# Mutating a minibinder against AdhR

The target is the bacterial HTH-type transcriptional regulator AdhR.

Target sequence: MNYSISQFAQLTGFTIYTLRYYEKEGILKSSRQANNHRYYSEDDIEWVKFITRLKETGMPLKKIKEYAALRNIGTSTSFERMNLLTEHYANLEKQILSLNEHLSNLKLKIQHYQEQLKMNTN

Starting binder sequence: GPLERRLERLKGRARRRRRAYKRALREHYAAGGKDPETERRAVRAAEEYLQALKDASRVARAIALSQ

In silico complex, binder last:
Amino acid sequence: MNYSISQFAQLTGFTIYTLRYYEKEGILKSSRQANNHRYYSEDDIEWVKFITRLKETGMPLKKIKEYAALRNIGTSTSFERMNLLTEHYANLEKQILSLNEHLSNLKLKIQHYQEQLKMNTN
Amino acid sequence: GPLERRLERLKGRARRRRRAYKRALREHYAAGGKDPETERRAVRAAEEYLQALKDASRVARAIALSQ
């Protein structure tokens, strides 16, 4: 099913401004109907959702553009695209691991003050 | 305790898997970047690396939840 830019923005949750920015940067490609209106496919919806997750999880714009350029070439770049995602996933897992270690240390510090306050008299 | 020691062991495994993955990438591109066997080895090494990271992260979360 094909969507107008307004329908596409509504389905993806993006502003039309953001979608046009993605087009300008080469991250999103639009097609034209015979009436010269932009249209987008279901695959474009899934693509923009995927790119948004990469962006929201901290993938640099430069790497997102690199990934998009490889995707536009086609399946011959699947290995290179996998490697980009592998590095991003690894970075995310390292951040999760670090945050859990920080959480453990913070819990211990809170427990220290809880014990101290139980011992204080006023 | 036991979980913290397990976490350190799993972090060490993840570092070794990362090195193996990077080596597999270098070997694949040294072979011309189109050899199916070196590609398969690199894909497998990537999978093992990500699994090692997930294993370490799961134990770190268990420690955080248990205190």

All structures and binding outcomes here are computer predictions, not measurements.

1. Does the binder attach better after K54A+A60G, where both original residues, on its second helix, only graze the target (K54 at Y89 and E93, A60 at L97, N100 and S104)? No, it is predicted to attach about as before, so the starting design remains the running best. The variant cannot be placed reliably on the target, but the old side chains may have had little grip to lose.

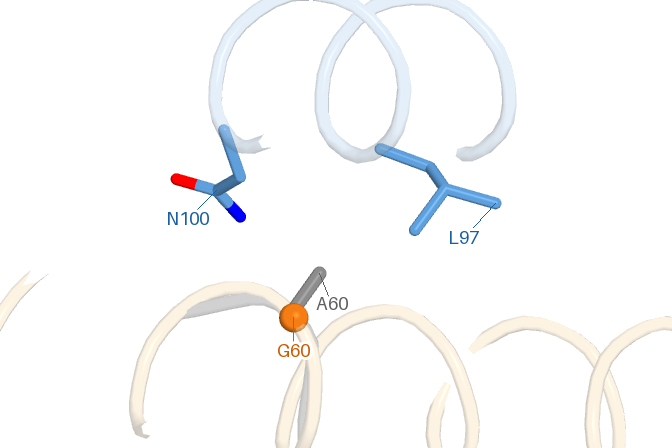
A60G beside target L97 and N100, with the old side chain gray, the new one orange and target residues blue. The close-ups each come from a single predicted structure, whose polar contacts are dashed; the text counts only contacts that most of the models share.

2. Does A60K, which replaces the small alanine near target L97, N100 and S104, compromise binding? Yes, predicted binding is compromised, and A60 stays. The new contacts are uncertain, though a long, charged lysine may not fit where alanine or glycine can.

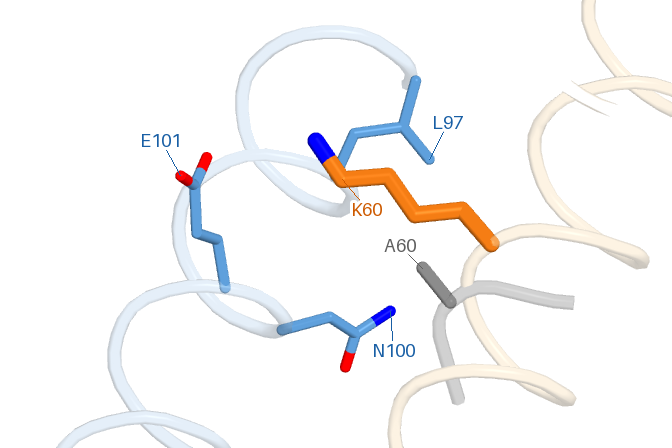
A60K with target L97, N100 and E101.

3. On the binder's first helix, R23 has no lasting target contact and Y29 rests against target F79, so is R23E+Y29R a stronger binder, a weaker one or no different? No different, by prediction, and neither mutation is kept. E23 also finds no steady partner, and R29 just brushes target N83, which suggests that the tyrosine's contact is dispensable.

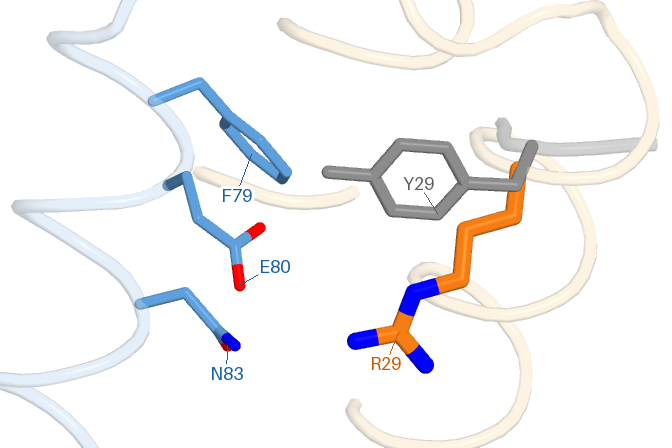
Y29R with target F79, E80 and N83.

4. Gain, loss or no change from L50F, at a second-helix leucine nestled against target T86, Y89 and A90? A predicted loss, so L50 stays. No dependable bound arrangement emerges, but a rigid aromatic ring may be too bulky for the space that leucine fills.

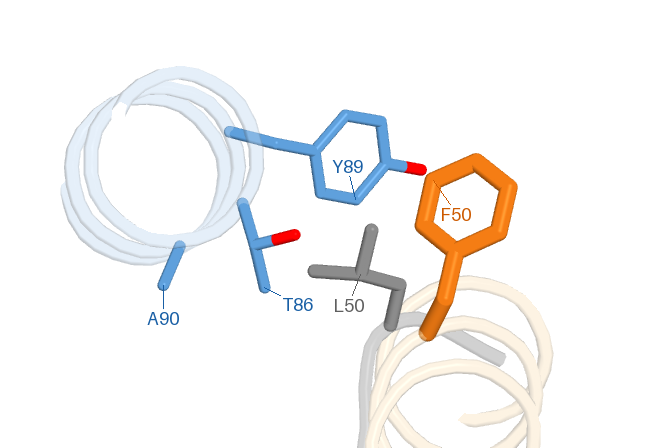
L50F with target T86, Y89 and A90.

5. How does L7N+R61K look for binding, given that the binder's first-helix L7 lightly touches target E101 and its second-helix R61 lightly touches target N100? Poor: computed binding deteriorates, and the pair is dropped. The variant's placement is uncertain, and those faint original contacts do not explain the decline.

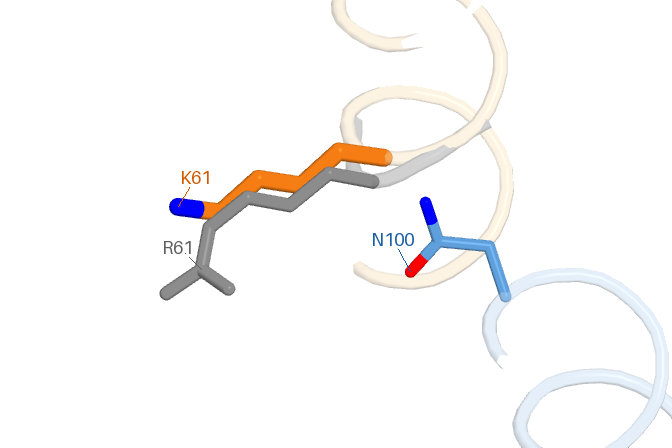
R61K with target N100.

6. Does the binder attach better after A30R, at a first-helix position with no regular target contact? No, modelled attachment is about as before, and A30 stays. Arginine finds no consistent partner either. Far along the chain, binder Q67 loses its packing against target L108, at no evident cost.

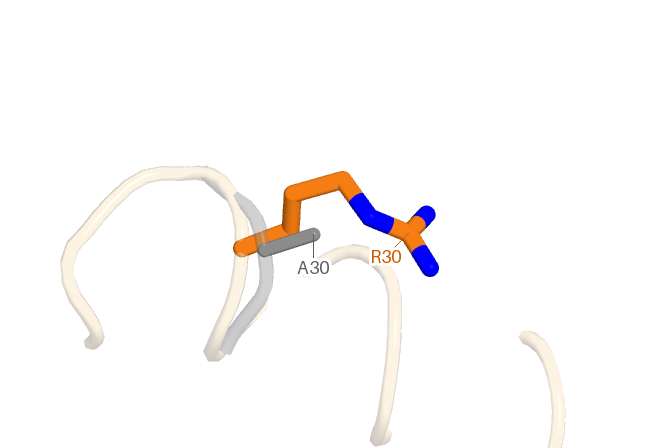
A30R, with no target residue close enough to be drawn.

7. Does K54R, at the lysine that skims target Y89 and E93, compromise binding? It doesn't; it strengthens predicted binding, and this variant becomes the running best. R54 both lies against target Y89 and hydrogen-bonds to it, while binder R61 settles onto target N100. Arginine keeps the positive charge, so the benefit probably comes from its flat guanidinium group, which offers tyrosine a broader surface and several hydrogen-bond donors.

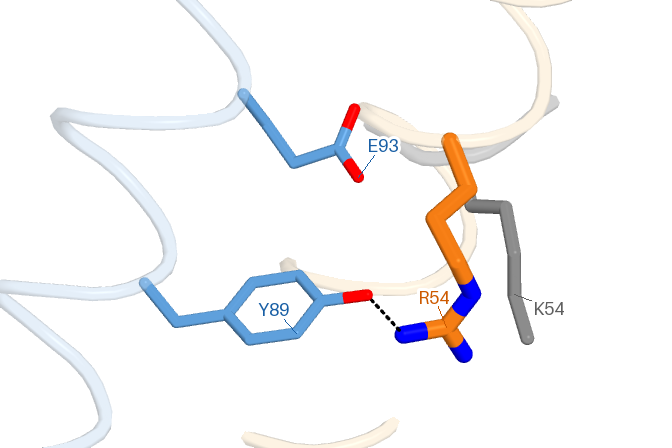
K54R with target Y89 and E93.

8. Binder L25 leans on target F79, and binder A64, near the end of the second helix, makes a backbone hydrogen bond to target S104, so does L25V+A64V count as stronger, weaker or unchanged? A far stronger predicted binder, and both mutations join the running best. V25 only grazes target F79 and N83. V64 fits against target N100, L103 and S104 and makes a backbone hydrogen bond to K107, while binder Q67 gains packing and a hydrogen bond with target S104. Extra nonpolar surface at position 64 is a plausible reason, but neither mutation is tested alone.

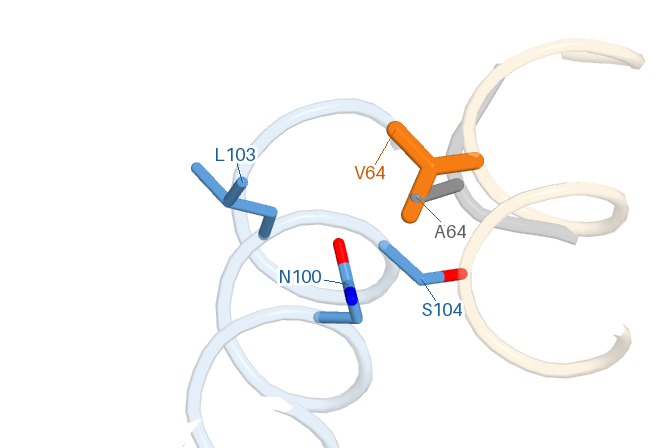
A64V with target N100, L103 and S104.

9. Gain, loss or no change from Y29F+R54I, when Y29 touches target F79 and hydrogen-bonds to E80, and R54 touches target Y89 and E93 and hydrogen-bonds to Y89? A large predicted loss, and the running best stands. There is no trustworthy bound structure, but neither new side chain can form those hydrogen bonds. The earlier tolerance of Y29R casts more suspicion on R54I, without isolating it.

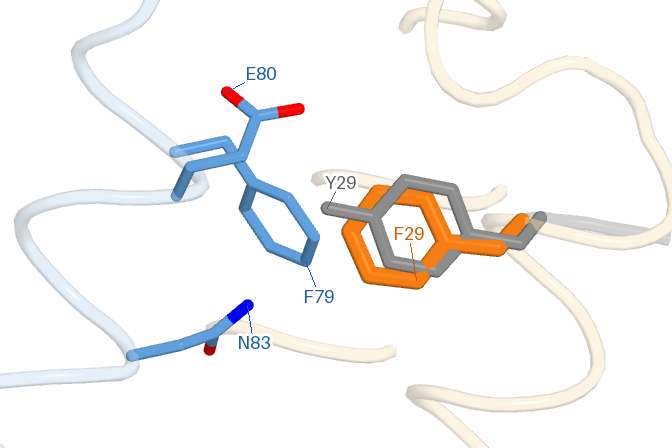
Y29F with target F79, E80 and N83, the variant laid onto the earlier design's pose.

10. How does L7Y+S57K look for binding, with L7 now resting on target E101 and the second-helix S57 hydrogen-bonding to both the side chain and backbone of target E93? Very poor: predicted binding deteriorates sharply, and both mutations are dropped. The new contacts are unresolved. Lysine complements glutamate in charge, but may be too long to replace serine's close hydrogen bonds; the larger tyrosine at position 7 could also interfere.

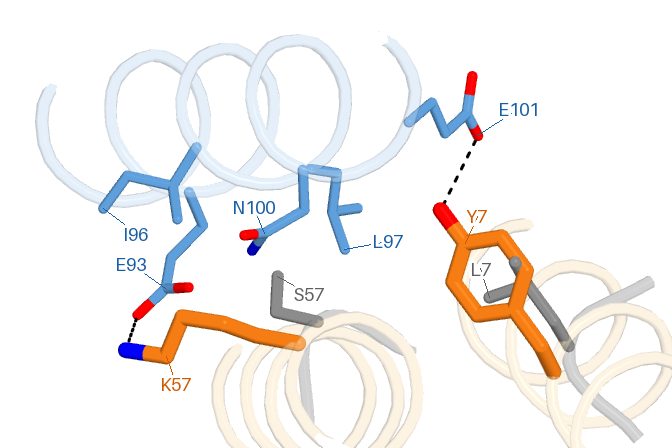
S57K and L7Y with target E93, I96, L97, N100 and E101.

11. Does the binder attach better after R18E+A42G, where the first-helix R18 sits near the similarly charged target K94 and the second-helix A42 rests against target F79? Yes, it is predicted to attach better, and both mutations enter the running best. E18 forms a salt bridge with target K94, while G42 has only faint contact with target F79 and M82. Turning repulsion into attraction is the likely reason, although the two mutations' effects cannot be separated.

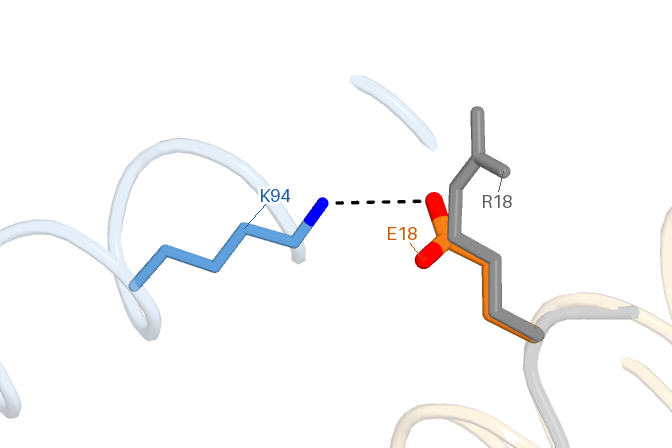
R18E with target K94.

12. Does L50Y+V64T compromise binding, given that L50 fits against target T86, Y89 and A90, and V64 against target N100, L103 and S104? Yes, modelled binding is severely compromised, and neither is kept. Of leucine's partners, Y50 retains only Y89. T64 keeps the backbone hydrogen bond to target K107 but trades its packing for a hydrogen bond to the backbone of target N100. Binder R54 loses its hold on target Y89, though binder A46 gains contact with target M82. As with L50F, a ring may fit badly, and threonine's hydroxyl may be a poor substitute for valine's methyl group.

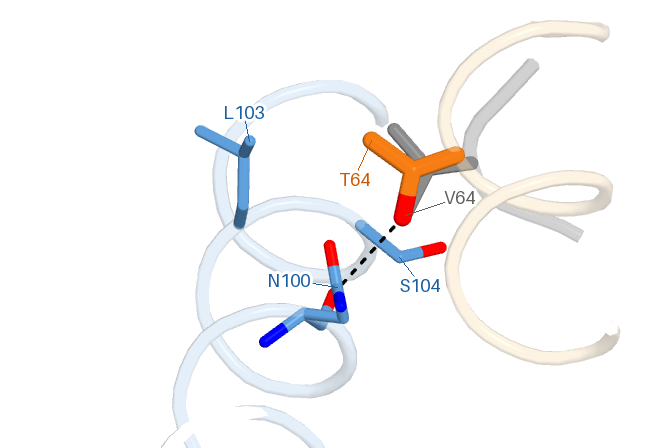
V64T with target N100, L103 and S104.

13. The first-helix Y21 hydrogen-bonds to target N83 and lies against T86, while binder R61 rests on target N100, so is Y21R+R61A stronger, weaker or unchanged? A far weaker predicted binder, which is set aside. R21 still contacts target T86 and adds a salt bridge to E87, but loses the bond to N83; A61 scarcely reaches target N100. A new charge pair apparently cannot make up for what the two original side chains provide.

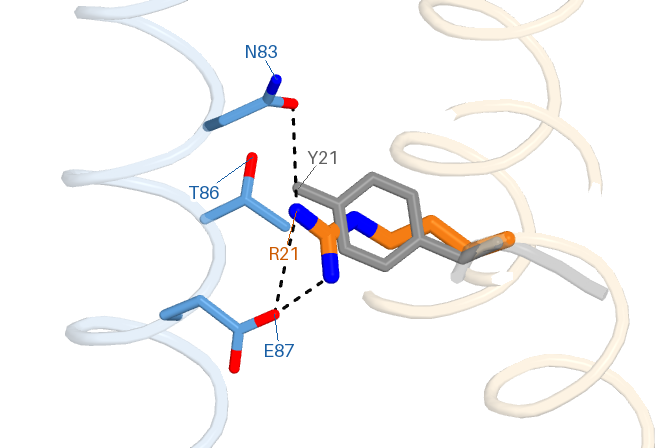
Y21R with target N83, T86 and E87.

14. Gain, loss or no change from Y29I+Q67N, when Y29 contacts target F79 and E80, and the terminal Q67 contacts target S104, K107 and L108, each with hydrogen bonding as well as packing? Essentially no change in computed binding, so the running best stands. I29 makes no lasting contact, and N67 merely brushes target K107. These contacts at opposite ends of the interface seem to contribute little.

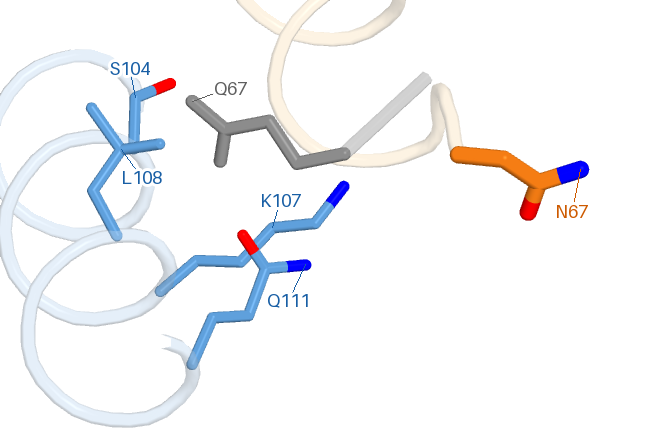
Q67N with target S104, K107, L108 and Q111.

15. How does Y21I+R54M look for binding, replacing the tyrosine at target N83 and T86 and the arginine at target Y89? Very poor: predicted binding falls steeply, and the pair is dropped. The variant's position on the target is unclear. Neither nonpolar replacement can reproduce the original hydrogen bonds, which may explain the fall, though each one's share is unknown.

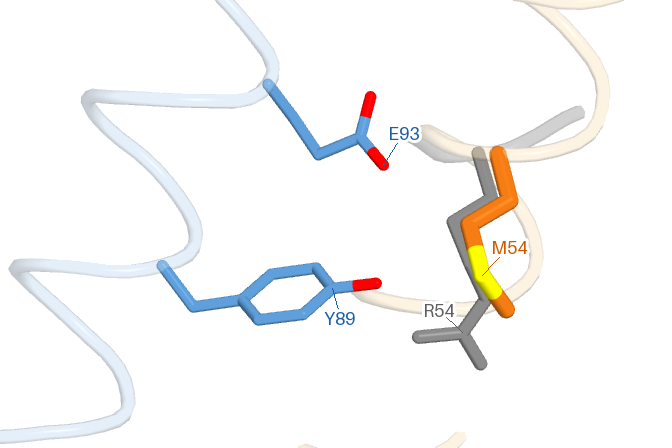
R54M with target Y89 and E93, the variant laid onto the earlier design's pose.

16. Does the binder attach better after A46N+R61L, where the second-helix A46 grazes target M82 and T86, and R61 lies against target N100? No, it is predicted to attach far less well, and neither mutation is kept. N46 meets target M82 and hydrogen-bonds to T86, and binder Y49 also gains contact with T86, but L61 hardly reaches target N100. Binder L50 loses its packing against target T86 and A90, and R54 its hydrogen bond to target Y89. The new contacts may come at the expense of a better fit along the helix.

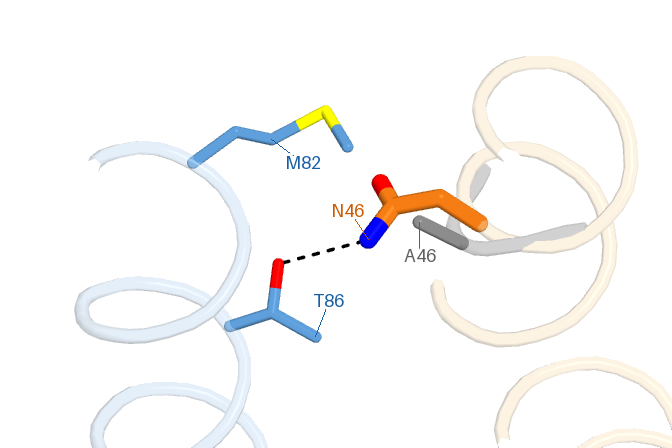
A46N with target M82 and T86.

The best design overall carries R18E+L25V+A42G+K54R+A64V. It is predicted to bind far better than the starting design, and its interface is modelled with confidence.

Final binder sequence: GPLERRLERLKGRARRRERAYKRAVREHYAAGGKDPETERRGVRAAEEYLQALRDASRVARAIVLSQ

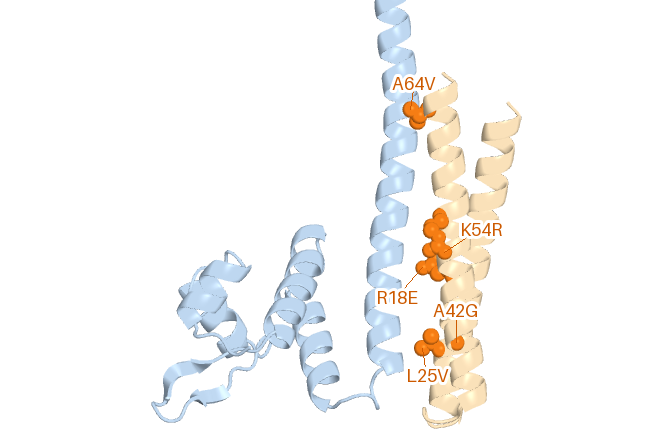
The whole final complex, with the target pale blue, the binder pale orange and the side chains that differ from the start as orange spheres.

Against AdhR, the predictions favor a closely fitting second helix on the binder: leucine at 50 against target T86, Y89 and A90, arginine at 54 for target Y89, and a small residue at 60. Paired mutations also point, less directly, to alanine at 46, a small hydrogen-bonding serine at 57 for target E93, arginine at 61 for target N100, and a compact, nonpolar valine at 64 near target L103.

On the first helix, again judging from paired mutations, they favor tyrosine at 21 for target N83 and T86, and a negative charge at 18 opposite target K94. Binder K11 and K22 form salt bridges with target E101 and E87, and binder H28, E39 and V43 gather around target F79, although these positions are untested. Binder positions 23, 29, 30 and 67 appear tolerant of the replacements tried.

The predictions argue against aromatic rings at 50 and lysine at 60 and, with less certainty, against lysine at 57, threonine at 64, and isoleucine or methionine at 54. They also disfavor gaining a hydrogen bond or salt bridge at the cost of the existing fit around target N83, T86, Y89 and A90.